A helical minibinder against a Stenotrophomonas Arc family protein

The starting design was a 74-residue minibinder that laid two helices against its target, an Arc family DNA-binding protein from Stenotrophomonas. Every structure and every effect on binding described here was predicted by a model rather than measured.

The target sequence: MTADAPHFKIRLPRTLKAKLDQASRLSGLSITAEIVYRLEDSFASIETKMLEHRFDELDTVNREIDDLQAFIDKGDADKQAIENARTQLQSLQRWHELLIDQVSHLTMEVSKQQEQSPPKRASRK

The starting binder: SIIEKLIRFFEAIIKFAESSIKYIKRLIEEAGDDEDEELEVLASIREDSRLFPRAVRQFPRAAILLARKLKEKQ

Predicted complex (target, then binder):
Amino acid sequence: MTADAPHFKIRLPRTLKAKLDQASRLSGLSITAEIVYRLEDSFASIETKMLEHRFDELDTVNREIDDLQAFIDKGDADKQAIENARTQLQSLQRWHELLIDQVSHLTMEVSKQQEQSPPKRASRK
Amino acid sequence: SIIEKLIRFFEAIIKFAESSIKYIKRLIEEAGDDEDEELEVLASIREDSRLFPRAVRQFPRAAILLARKLKEKQ
Repeated sequence: MTADAPHFKIRLPRTLKAKLDQASRLSGLSITAEIVYRLEDSFASIETKMLEHRFDELDTVNREIDDLQAFIDKGDADKQAIENARTQLQSLQRWHELLIDQVSHLTMEVSKQQEQSPPKRASRK
Repeated sequence: SIIEKLIRFFEAIIKFAESSIKYIKRLIEEAGDDEDEELEVLASIREDSRLFPRAVRQFPRAAILLARKLKEKQ
């Protein structure tokens, strides 16, 4: 039986092979699929990695906004501390707005890439 | 405007959903009835779809926060 995909052989460090074996068991992917997936992930999409980082930033900014809003709403602090918190809140709200613009753009780009990509698992036949 | 930003974000989410549906349909048809290949397809779908739920969860929060900002200007 002759496979259509190109073949090559590489030597892997023993500890890396063990990590791939474990990853294969946890994911349910074959060893080959695990390697191909990780190599494709490493090369293919800066936009995907950027988008994930932007979601992490959004999670952080959302928590900080909630914390500042709760601090202001509680109202126990002196006048200066509350005004400082309001100023910081305005800065975070501007940052949030910029993050939403970036996420909208990156989500569109990742979607276009997904439509253009061949299936990650080579189909049989 | 704030409304335009929300529309663009929602349009991006819709596009991602459409792209994901097309991709998933393609993978399922290629796997056929082989249960082991279907399991491999499901693992791939899970990994490739991780970003969509994150985008969906951010939209209502963005709508609330951007609307609040607009209201404060008035």

The binder's first helix set Phe9, Ala12 and Phe16 along the target from Ile100 to Ser111. Its second helix covered target Phe55, with binder Arg54 and Arg61 reaching nearby aspartates. Each step mutated the incumbent, meaning the best binder so far.

The first step combined D34F, Q58L and L66I, and it ranked far worse. Binder Gln58 had hydrogen-bonded to target Asp59 and Asn62, which a leucine side chain cannot do. That may have mattered, but the variant could not be placed reliably, and none of its mutations could be singled out.

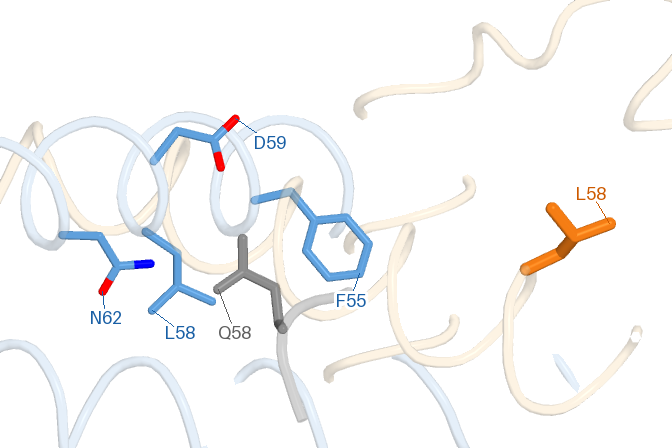
Q58L laid onto the earlier pose, with the old side chain gray, the new one orange, and target Phe55, Leu58, Asp59 and Asn62 blue. In every panel, a dashed line is a polar contact in that particular model; some don't hold up in repeat predictions, and the text doesn't count them.

S44F, Q58N and L66Q left the ranking about level, so the starting design stayed. The shorter Asn58 kept its hydrogen bond to target Asn62 but lost Asp59 and Phe55. Binder Phe44 met target Gln114 and binder Gln66 hydrogen-bonded to target Glu97, so gains may have offset losses.

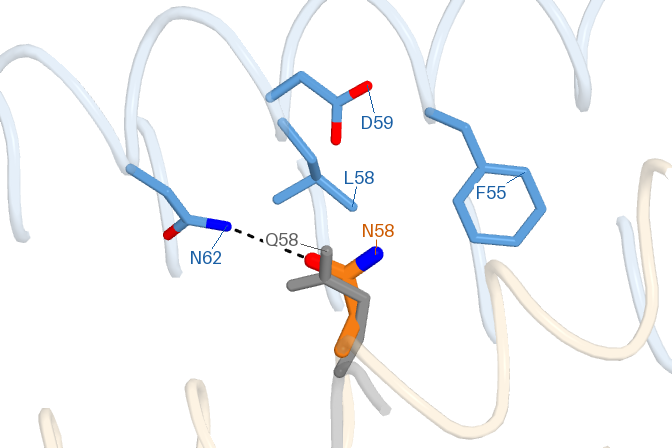
Q58N beside target Phe55, Leu58, Asp59 and Asn62.

P60A with L65I ranked better and became the incumbent. Binder Ile65 kept the leucine's contacts with target Ile65 and His96 and added Asn62. Binder position 60 had no lasting contact either way, but replacing a proline may have steadied the second helix. Either mutation could have been responsible.

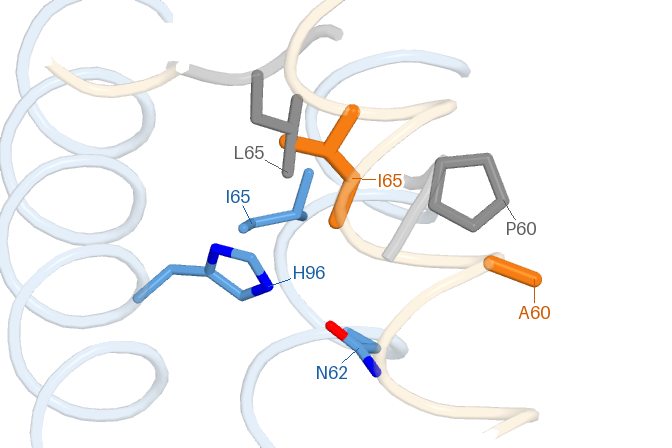
L65I and P60A, with target Asn62, Ile65 and His96.

D36M and R50Y were strongly disfavored by the calculation. Binder position 36 still had no regular partner, while position 50 traded a glancing contact with target Tyr37 for one with Glu40. Binder Ile65 lost touch with target Ile65, but these small changes did not explain so large a drop.

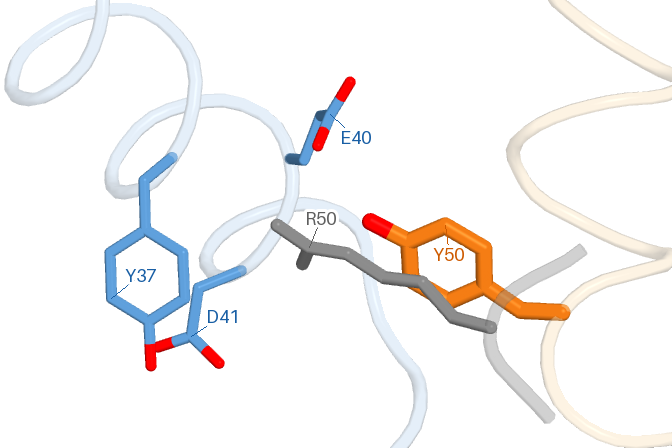
R50Y near target Tyr37, Glu40 and Asp41.

For S19T with R61K, the predicted effect was roughly neutral, and neither was kept. Binder Thr19 still lay against target Ser111 and Glu115, though its hydrogen bonding moved to Gln114. Binder Lys61 stayed on target Asn62 without the arginine's salt bridge to Asp66.

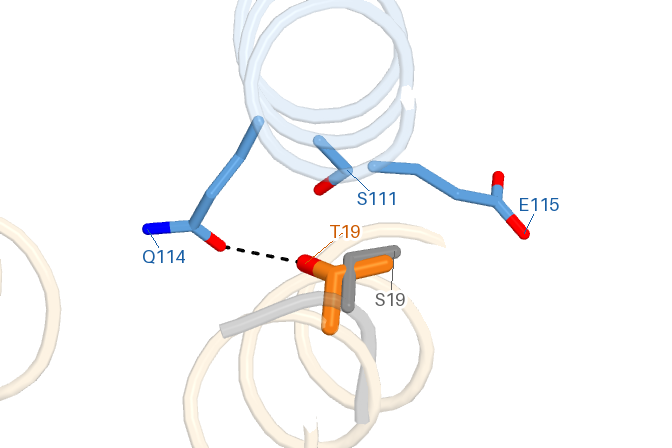
S19T with target Ser111, Gln114 and Glu115.

A12L, made alone, ranked much lower. Binder Ala12 had nestled among target Ser104, Thr107 and Met108. Leucine lost the Thr107 contact, and the salt bridge from binder Lys5 to target Asp101 went too. Probably the larger side chain kept the first helix from seating closely.

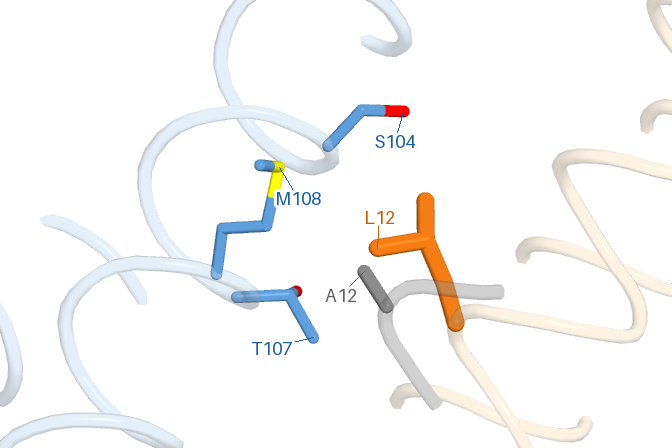
A12L against target Ser104, Thr107 and Met108.

The single mutation F9Q had a large negative predicted effect. Binder Phe9 had rested on target Ile100, Val103 and Ser104, and with glutamine no dependable binding arrangement emerged. A polar amide was presumably a poor substitute for a ring on that largely hydrophobic patch.

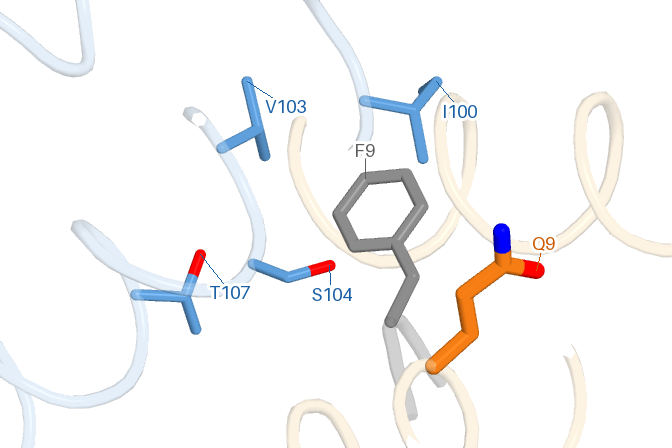
F9Q with target Ile100, Val103, Ser104 and Thr107.

F9V together with K22H ranked far below the incumbent, and the binder's placement was again uncertain. Binder Lys22 had only grazed target Glu115, so position 9 was the likelier cause. Valine is hydrophobic, but it may have been too short to cover what the ring had covered.

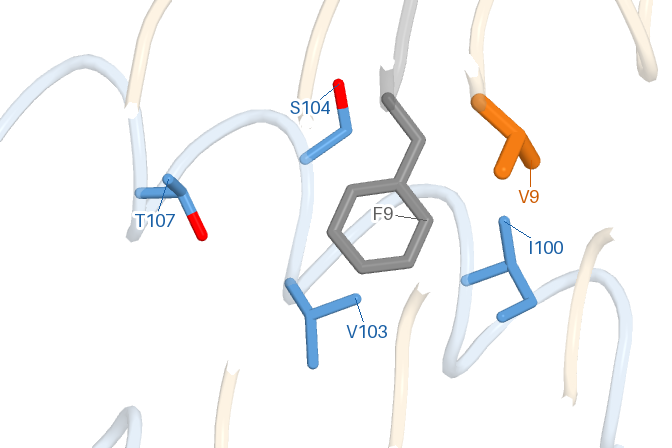
F9V laid onto the earlier pose, beside target Ile100, Val103, Ser104 and Thr107.

The next step, F9I, L39T and E47S, was also heavily disfavored and gave no trustworthy complex. Binder Leu39 and Glu47 had made little or no contact with the target. Suspicion therefore fell again on the missing ring, and hydrophobicity alone seemed insufficient there.

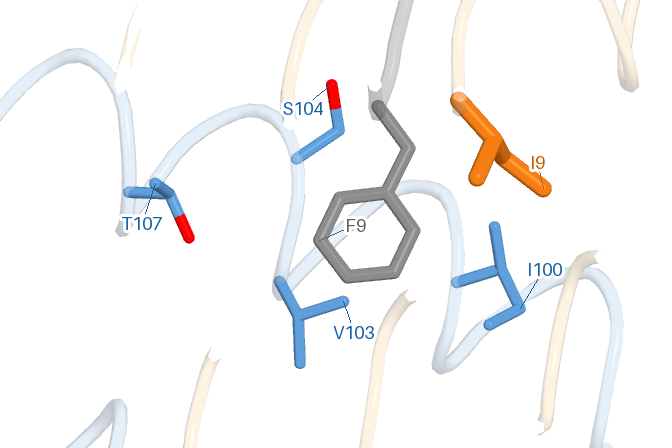
F9I laid onto the earlier pose, beside target Ile100, Val103, Ser104 and Thr107.

E40Q, I65H and K69R ranked higher and were carried forward together. Binder His65 hydrogen-bonded to target Asn62 while still touching Ile65 and His96, a plausible fit for a polar ring on a mixed surface. Binder Arg69 preserved the salt bridge to target Glu97, and binder Gln40 only brushed target Arg121. Elsewhere, binder Arg8 gained a salt bridge to target Asp101.

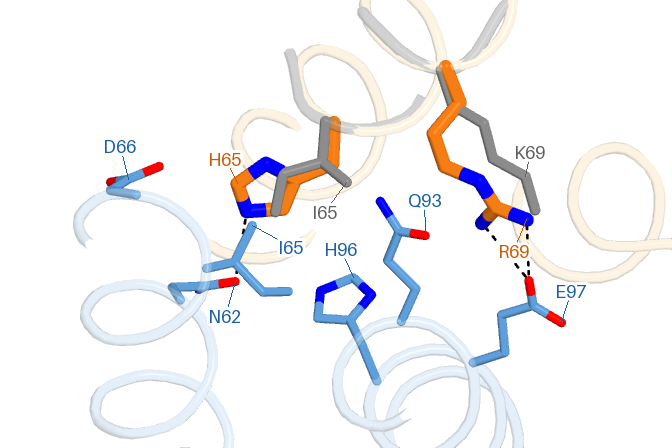
I65H and K69R among target Asn62, Ile65, Asp66, Gln93, His96 and Glu97.

With S19L, E37D and R46W, the design ranked far worse. Binder Leu19 could not keep the serine's hydrogen bond to target Gln114, and the shorter Asp37 lost a salt bridge to target Arg121. Binder Trp46 found no steady partner. Either lost polar contact might have contributed.

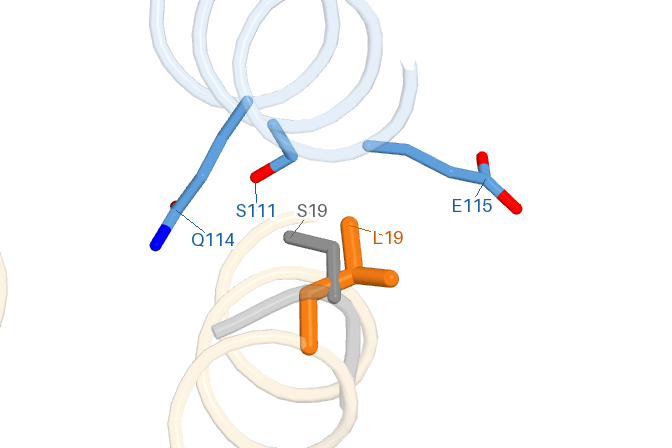
S19L beside target Ser111, Gln114 and Glu115.

The calculation favored Q40S with A55L, making this the incumbent. Binder Ala55 had touched only target Phe55, whereas leucine also reached Thr107, apparently filling space between them. Binder Ser40 made only slight contact with target Glu40, but nearby binder Leu39 settled onto target Val36.

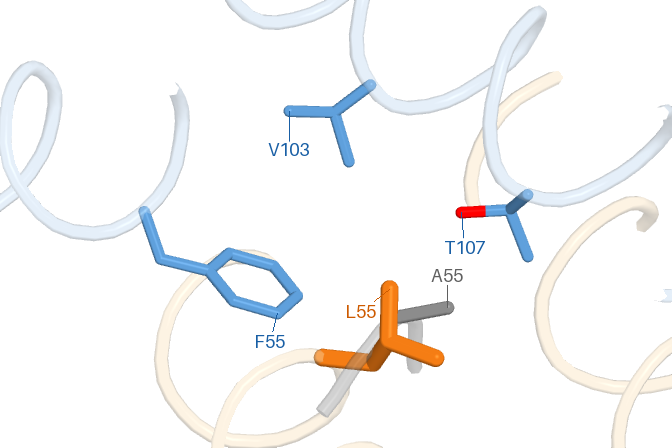
A55L with target Phe55, Val103 and Thr107.

E47I on its own had a positive predicted effect and was kept. The glutamate had merely skimmed target Ala44 and Thr48, while isoleucine lay against Tyr37, Glu40 and Asp41. Binder Leu42 and Arg46 now reached target Leu29, and Arg46 formed a salt bridge with target Glu34. Removing a negative charge near acidic residues, while adding a hydrophobic surface, probably let this stretch of helix close in.

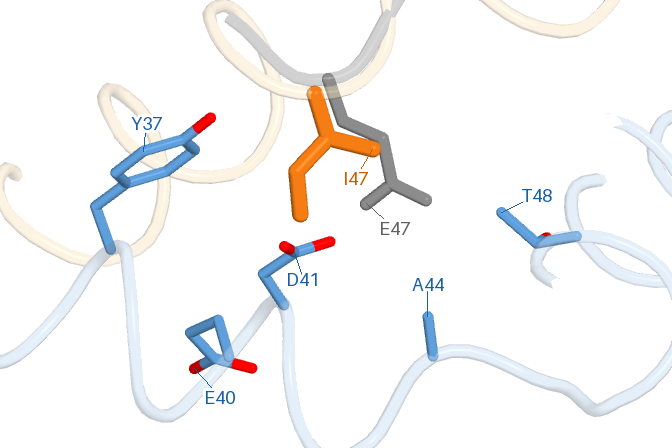
E47I among target Tyr37, Glu40, Asp41, Ala44 and Thr48.

F9S and L39M ranked lower. Binder Ser9 hydrogen-bonded to target Ser104 but gave up Ile100 and Val103, while binder Met39 kept the leucine's contacts with target Ala33 and Val36. This time the complex held together without the ring, perhaps because the second helix now had a wider footing and binder Phe59 took over the vacated patch.

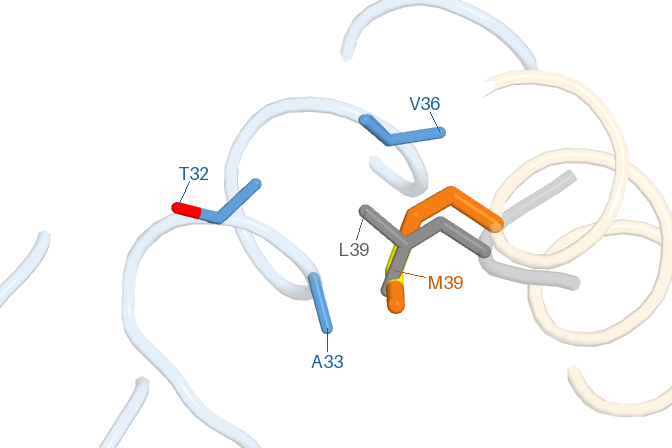
L39M near target Thr32, Ala33 and Val36.

R50L with L51Q was strongly disfavored. By now binder Arg50 had a hydrogen bond to target Tyr37 and salt bridges to Asp41 and Glu52, and leucine lost them all. Binder position 51 moved from target Glu52 to Phe55, and the binder as a whole shifted. The arginine had plausibly helped hold it in register.

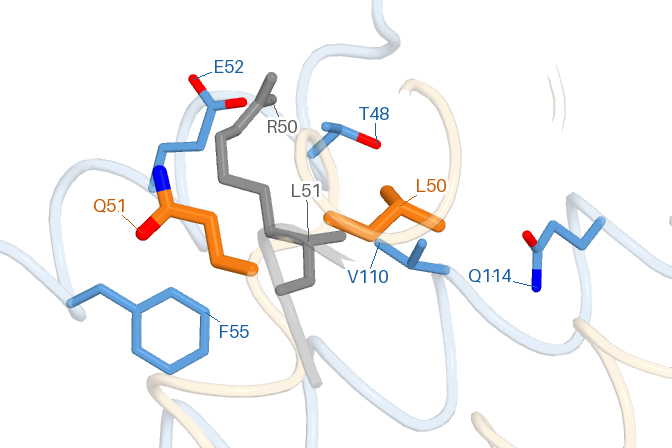
R50L and L51Q, with the old binder laid onto the new pose, near target Thr48, Glu52, Phe55, Val110 and Gln114.

The predicted effect of L42M, R50M and R54Y was negative. Neither methionine stayed in contact with the target. Binder Tyr54 still leaned on target Phe55 but lacked the salt bridges to Asp56 and Asp59. Removing two positive charges from opposite an acidic surface was a likely cause, though the lost contact with target Leu29 could also have counted.

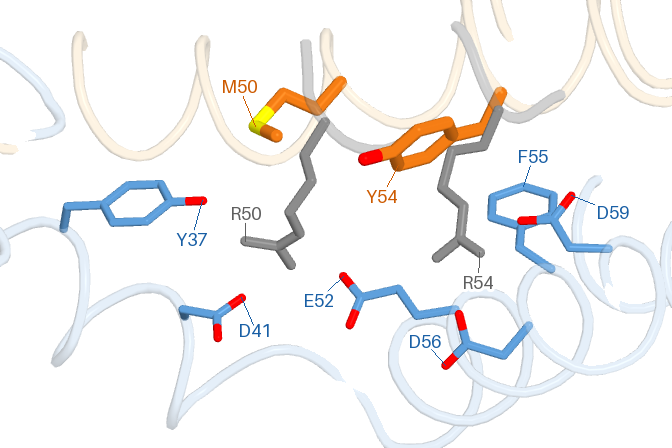
R54Y and R50M with target Tyr37, Asp41, Glu52, Phe55, Asp56 and Asp59.

P53A with L66F ranked better and replaced the incumbent. Binder Leu66 no longer had a steady partner, whereas phenylalanine reached target His96 and Glu97, as binder His65 let go of His96. Binder Ala53 made no lasting contact, but its neighbor Arg54 gained a salt bridge to target Glu52. The larger ring, a more regular helix, or both may have helped.

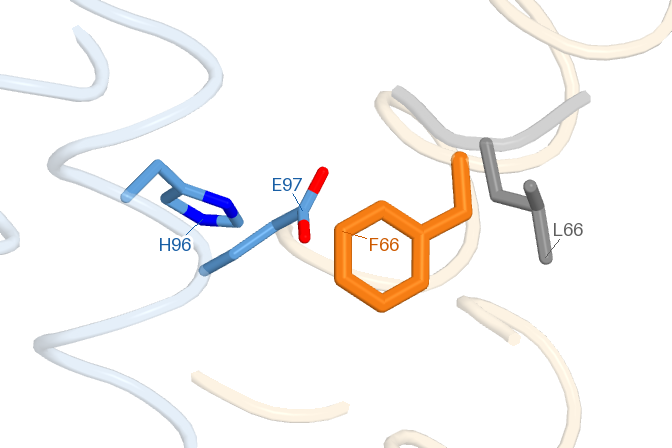
L66F against target His96 and Glu97.

That design was the best overall and ranked far above the start, from which it differed by E40S, E47I, P53A, A55L, P60A, L65H, L66F and K69R.

Its sequence: SIIEKLIRFFEAIIKFAESSIKYIKRLIEEAGDDEDEELSVLASIRIDSRLFARLVRQFARAAIHFARRLKEKQ

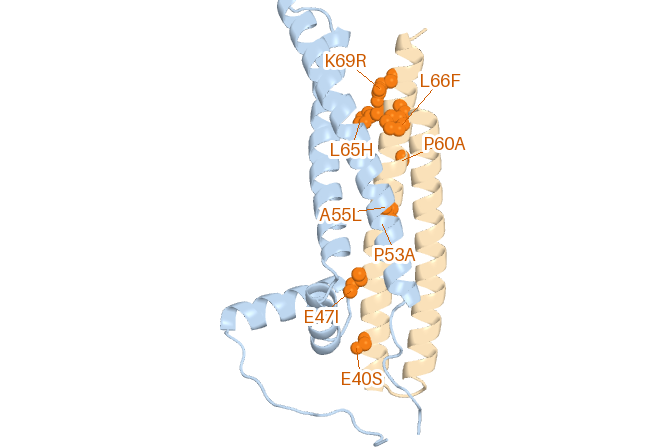
The final complex, with the target pale blue, the binder pale orange and the side chains that differ from the start as orange spheres.

So what did this target want? On the binder's first helix, the predictions favored phenylalanine at 9 over target Ile100 and Val103, a small residue at 12, and probably a small polar one at 19. On the second helix, they favored isoleucine over glutamate at 47, the only gain traced to a single mutation. Evidence from combined mutations pointed to leucine at 55, a hydrogen-bonding amide at 58, histidine at 65, phenylalanine at 66, and alanines in place of the helical prolines. It also supported arginines at 50 and 54, facing target Asp41, Glu52, Asp56 and Asp59. The changes to avoid, by these predictions, were adding bulk at 12, giving up the ring at 9, and putting uncharged side chains where those arginines met the target's acidic surface.